# Minibinder variants against a bacterial DNA repair protein

The target is a bacterial DNA repair protein.

Target sequence: MKKTTQRVSEIRVSYRPRAGHKPLIQTSQDAFNELHPFFPSQTIALQERVVALYLNRANRVLGAYEVSKGGISGTVVDARLILSVGLKVACSGIILGHNHPSGNPTPSQQDLELTARLREACKLVDMRLLDHLILIPDGRFQSLADEGYL

Starting binder: NGGGSGPDPNFKITAEKFKELLDTLSLFAEDYHSGKSTDEHLDRMLSILRSSGKRISKQELRDIAERIVAR

Co-folded model of the target and the binder:
Amino acid sequence: MKKTTQRVSEIRVSYRPRAGHKPLIQTSQDAFNELHPFFPSQTIALQERVVALYLNRANRVLGAYEVSKGGISGTVVDARLILSVGLKVACSGIILGHNHPSGNPTPSQQDLELTARLREACKLVDMRLLDHLILIPDGRFQSLADEGYL
Amino acid sequence: NGGGSGPDPNFKITAEKFKELLDTLSLFAEDYHSGKSTDEHLDRMLSILRSSGKRISKQELRDIAERIVAR
């Protein structure tokens, strides 16, 4: 029965686990469990979203940021927002997630290009892109790291 | 472990320097896509990163910047 805030939380970095609620990410399934709540069943088949998880050096989640509700833009500007939030929360690692409303788990060329650009941008500022998950409406996911794209 | 561009334990970048780095990368991107020399902006990015404690060569930075801005 938790009351949702009335603010537009997807516009700001407002999601942070409280002290003692920093989930440990050891596997792609762990990452999926933390990302999945940002992709409600009502919209996962209708609209692409992009969410970033931010991890410390112990691979514990520091917070999440909803990057986009319009899909993968693939621009340098998007990487700048993701990294700016990472700097503010002092993360060491980032996991990206987005959904394919179609149910096709295969990364598109745009997905691969964004992943490669973000991975390179992370190197500039001593962060790591640890994974990129593609979520699909039936509750499955594809991990680009598990599949060797990272 | 390649030993090249791994994390530097003393790397710390301020928000101001980070904004400058990203602005310069945008200018690098403009020159890159226009077929102009990118050396001026690359040197500026290199200076920002090294003054923030990052150990990176000019060629490593060029490779990374080009991969970031390529389509």

Nothing here is measured experimentally; structures and binding effects alike are computational predictions.

## Binder side chains near target V76, E120 and L87

The L25F variant is predicted to be a weaker binder than the running best, here the starting design. Binder L25, in helix 1, only grazes target V76, and the mutant has no reliable bound structure. The ring may be too bulky, but the contacts do not establish a cause.

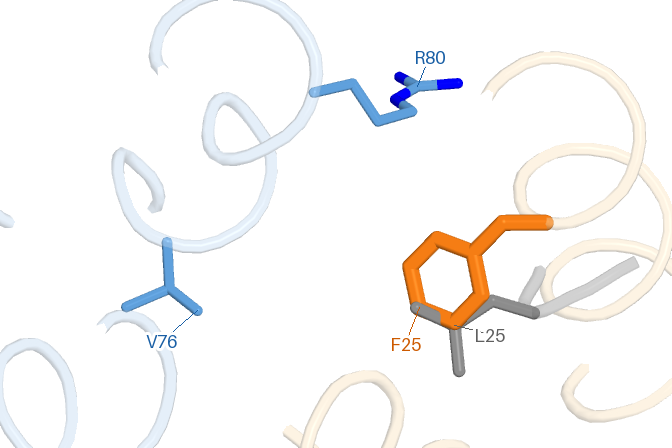
L25F beside target V76 and R80, with the old side chain gray, the new one orange and target residues blue. In every panel, a dashed line is a polar contact in that particular model; a bond that most other predictions lack is treated as absent in the text.

Given R67D, the model expects diminished binding. Binder R67, in helix 3, lies against target E120 and forms a salt bridge with it. The mutant cannot be placed with confidence, but aspartate would plausibly turn that attraction into repulsion.

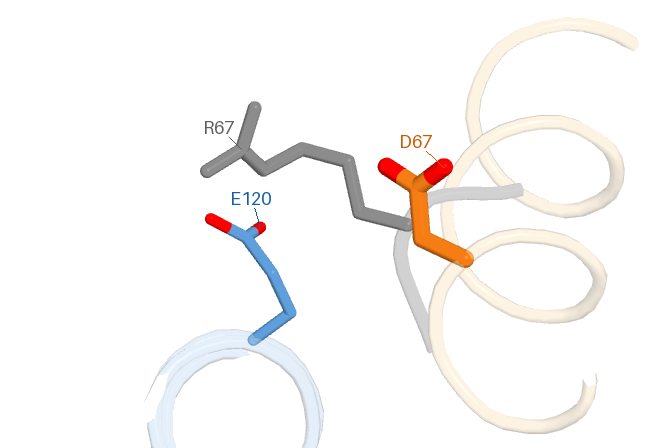
R67D with target E120.

Note on T14I: predicted binding goes down. Binder T14 sits in the loop before helix 1 and just brushes target L87. No dependable complex emerges with isoleucine, and so slight a contact leaves the loss unexplained.

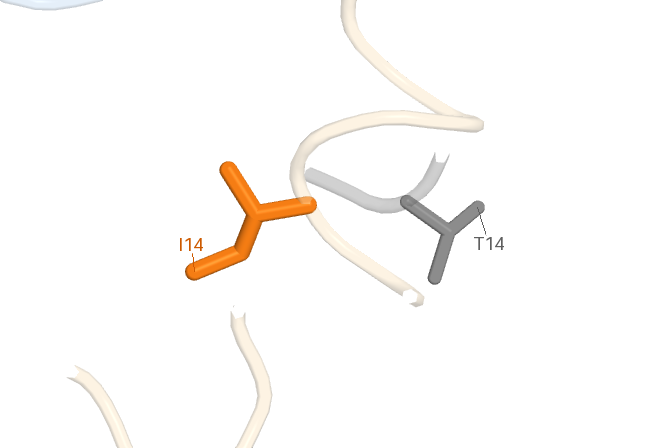
T14I laid onto the earlier design's pose, with no target residue near enough to draw.

The I68D variant is computed to bind more weakly than the running best. Binder I68, in helix 3, nestles against target E120, A121 and L124. The mutant's placement is uncertain, though aspartate probably suffers both from entering a greasy patch and from approaching an acid.

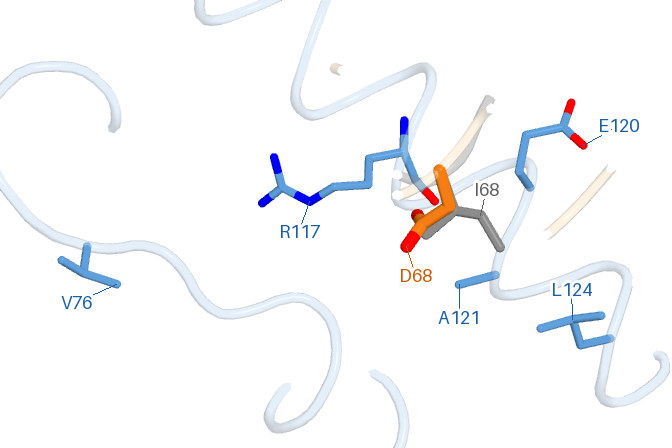
I68D among target V76, R117, E120, A121 and L124.

## Binder helix 1 along target R80 to L87

Given S26E, the model expects improved binding. Binder S26, in helix 1, hardly reaches target R80, whereas the longer, negatively charged glutamate forms a salt bridge with it. That pairing seems to outweigh the loss of contact between binder P7 and target D126. S26E is carried forward into the running best.

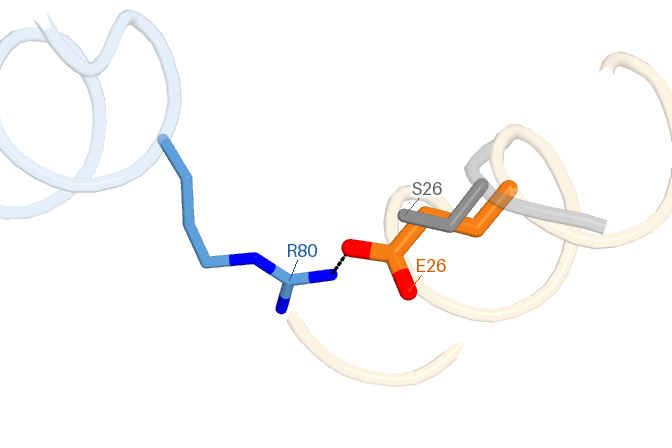
S26E with target R80.

Note on F18V: modelled binding goes down. Binder F18, in helix 1, spreads across target L83, S84, L87 and V125, while valine keeps only L87. Elsewhere, binder L22 gains target L83, but binder I68 loses target L124, and binder R67 loses its packing against target E120 along with its proximity to target K123. Valine is probably too small to fill this largely hydrophobic site.

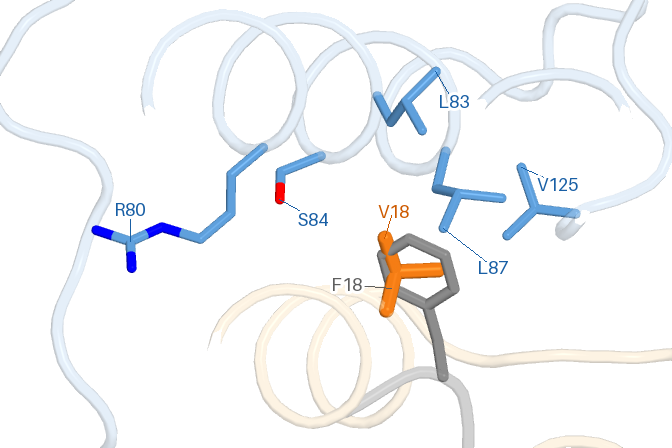
F18V among target R80, L83, S84, L87 and V125.

The E26W variant is predicted to be a much weaker binder than the running best. The swap removes the acid that pairs with target R80, and no trustworthy pose remains. The missing charge and the bulk of the indole ring may both contribute.

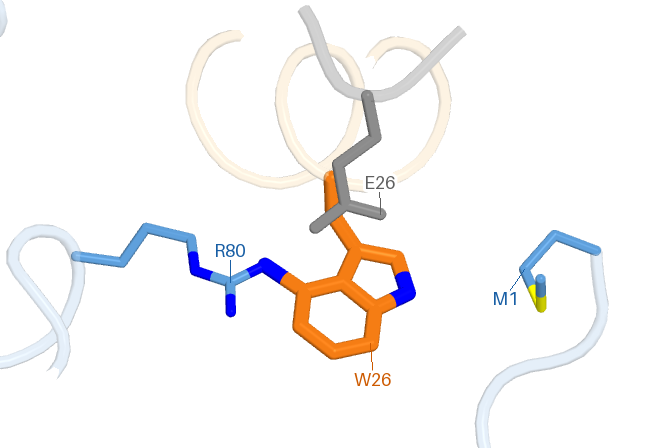
E26W with target M1 and R80.

## Around target E120 to D126

Given L49Y, the model expects diminished binding. Binder L49, in helix 2, only skims target L124 in the running best; tyrosine rests against that residue and hydrogen-bonds to its backbone. However, binder K54 loses its hydrogen bond to the target K123 backbone and its packing with target L124, leaning on target D126 instead. Disturbing the lysine may cost more than the tyrosine adds.

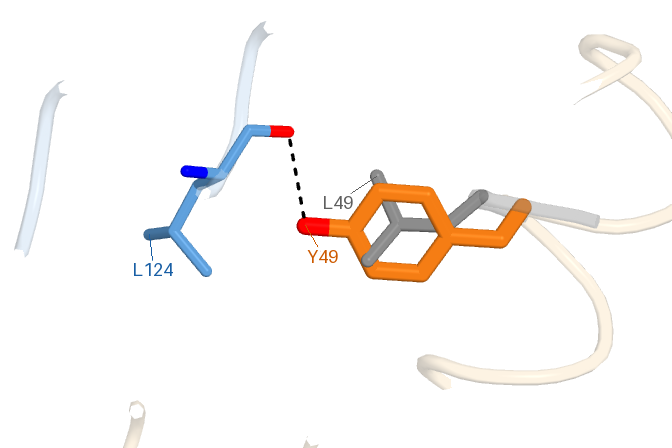
L49Y with target L124.

Note on R67E: predicted binding falls sharply. Binder R67 lies near the like-charged target K123, which might seem to invite an acid, but it also packs and pairs with target E120. The mutant has no well-defined binding mode. Both aspartate and glutamate fare worse here, suggesting that complementing E120 matters more than avoiding K123.

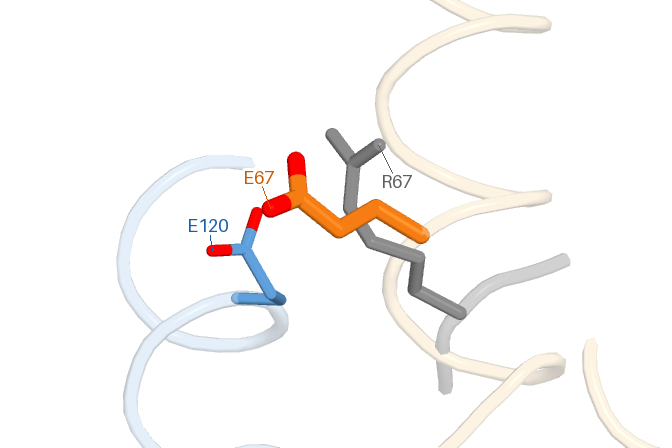
R67E with target E120.

The L21Y variant is computed to bind far more weakly than the running best. Binder L21, in helix 1, makes only glancing contact with target V125, and the mutant cannot be positioned reliably. The contacts do not explain so large a drop; one possibility is that tyrosine disrupts the binder's own packing.

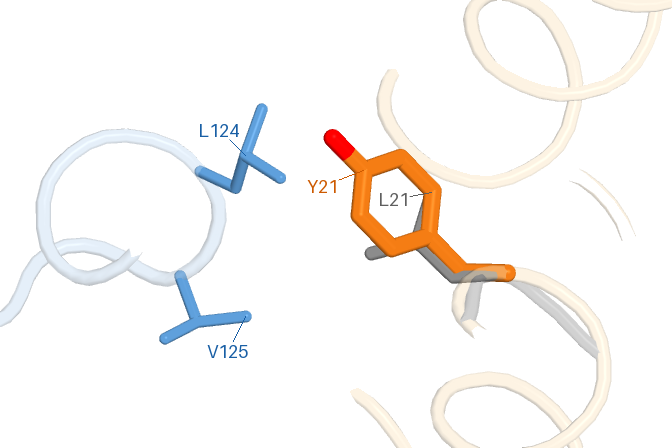
L21Y laid onto the earlier design's pose, with target L124 and V125.

Given L61R, the model expects greatly diminished binding. Binder L61, in helix 3, lightly meets target L124, and arginine yields no convincing complex. Little direct contact is at stake, so the cost may come from forcing a charge into hydrophobic surroundings.

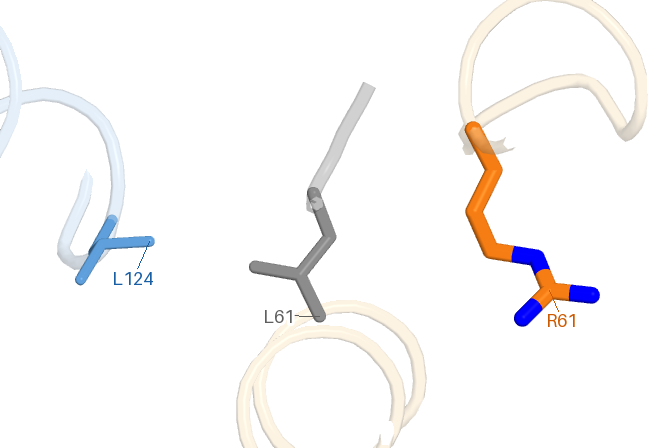
L61R laid onto the earlier design's pose, with target L124.

Note on F18M: computed binding goes down. Methionine at binder position 18 retains target L87 and V125 but gives up target L83 and S84. As with valine, being hydrophobic appears insufficient without the breadth of the phenyl ring.

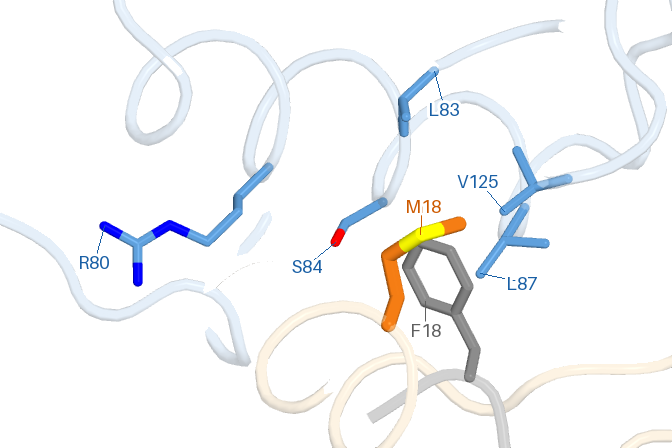
F18M among target R80, L83, S84, L87 and V125.

The K54M variant is predicted to be a far weaker binder than the running best. From its loop, binder K54 hydrogen-bonds to the target K123 backbone, lies along target L124 and forms a salt bridge with target D126. The mutant's bound arrangement is unresolved. Methionine has similar reach but no charged amino group, which points to the polar interactions as the likely loss.

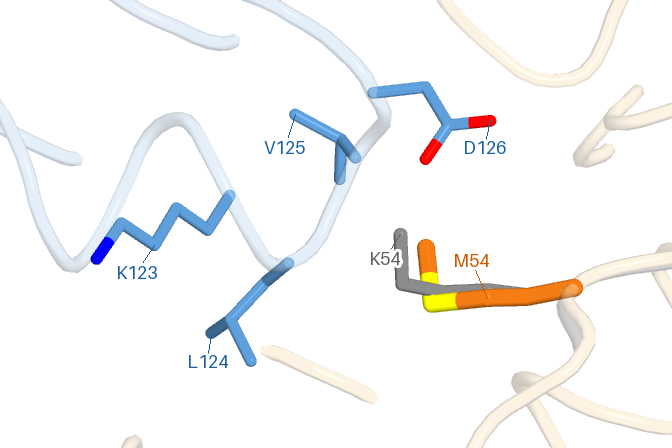
K54M laid onto the earlier design's pose, with target K123, L124, V125 and D126.

## The interface edges at target K88 and R117

Given A15L, the model expects greatly improved binding. Binder A15, in helix 1, has no consistent contact with the target, whereas leucine reaches target S84, L87 and K88. Binder L21 also gains target L124, while binder F18 loses target S84. The longer side chain probably extends the hydrophobic contact along the target helix. A15L joins S26E in the running best.

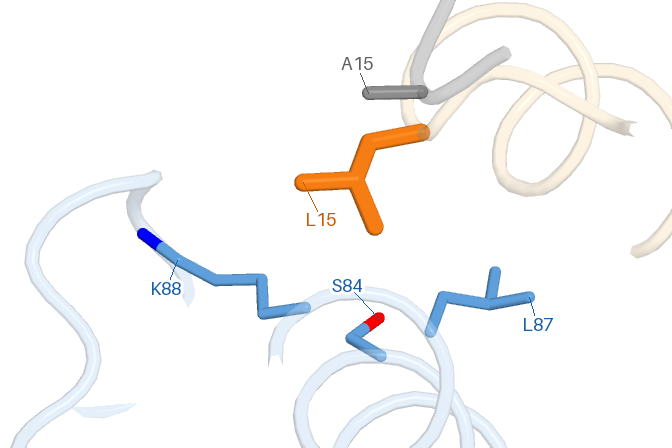
A15L with target S84, L87 and K88.

Note on R71W: predicted binding goes down. Binder R71, at the C-terminus, rests against target R117 despite their shared positive charge. Tryptophan removes that repulsion and contacts target E113, A116 and R117. These changes look favorable, so the contacts do not account for the result.

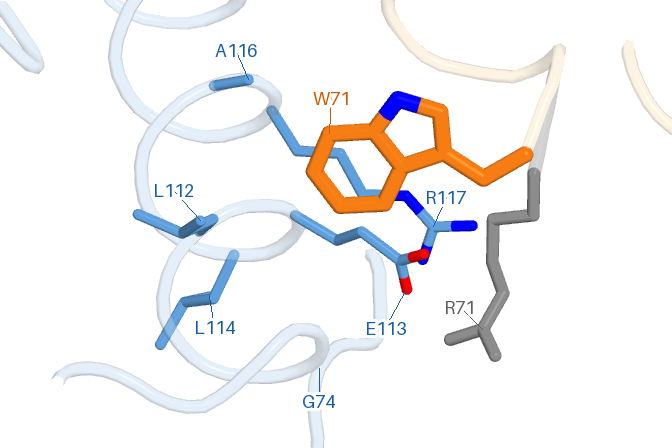
R71W among target G74, L112, E113, L114, A116 and R117.

## Between the target helices at A79 and A121

The L22W variant is predicted to be a stronger binder than the running best. Binder L22, in helix 1, touches target V76 and R80; tryptophan keeps R80 and trades V76 for target A79 and A121. Its broad ring plausibly fills space left by the small alanines, spanning both target helices. Meanwhile, binder F18 regains target S84, binder L21 loses target L124, and binder K19 approaches the like-charged target R80. L22W is carried forward.

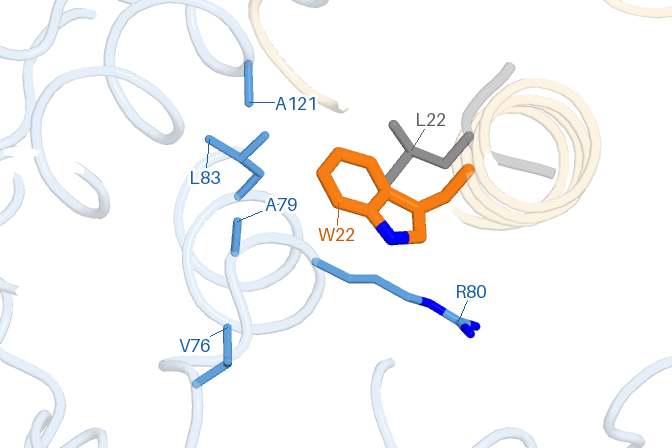
L22W among target V76, A79, R80, L83 and A121.

## The whole interface

The overall best design is A15L/L22W/S26E. It is predicted to bind far better than the start, and its interface is modelled with confidence.

Final binder: NGGGSGPDPNFKITLEKFKELWDTLELFAEDYHSGKSTDEHLDRMLSILRSSGKRISKQELRDIAERIVAR

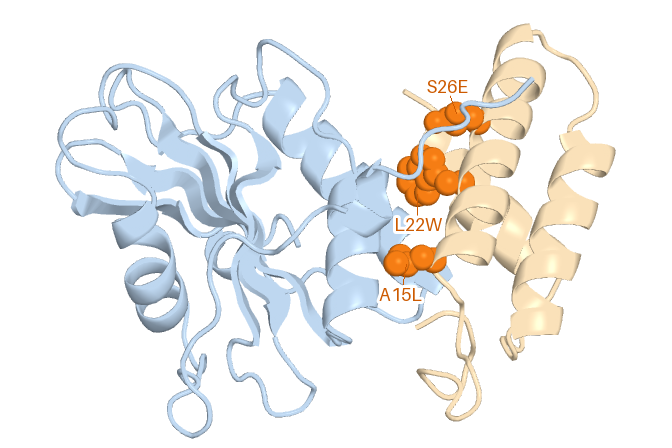
The final complex, with the target pale blue, the binder pale orange and the A15L/L22W/S26E side chains as orange spheres.

The predictions favor a hydrophobic face on binder helix 1: leucine at 15 against target S84 and L87, phenylalanine at 18 across target L83, L87 and V125, and tryptophan at 22 between target A79 and A121. Binder I68 adds nonpolar packing around target A121 and L124. Binder F11, I13 and I64 also contact the target, though no swap tests them.

Around that center, the predictions favor complementary charges: lysine at binder 54 for target D126 and the K123 backbone, arginine at binder 67 for target E120, and acidic side chains near target R80. Glutamate at binder 26 improves predicted binding when introduced, but its salt bridge is absent from the final model, where the untested binder D23 still pairs with R80.

On the binder, the predictions argue against acids at 67 or 68, valine or methionine at 18, tryptophan at 26 or 71, isoleucine at 14, and removing the charge at 54. They also favor keeping binder leucines 21, 25, 49 and 61 over the aromatic or charged replacements tried, even though these leucines make little contact with the target.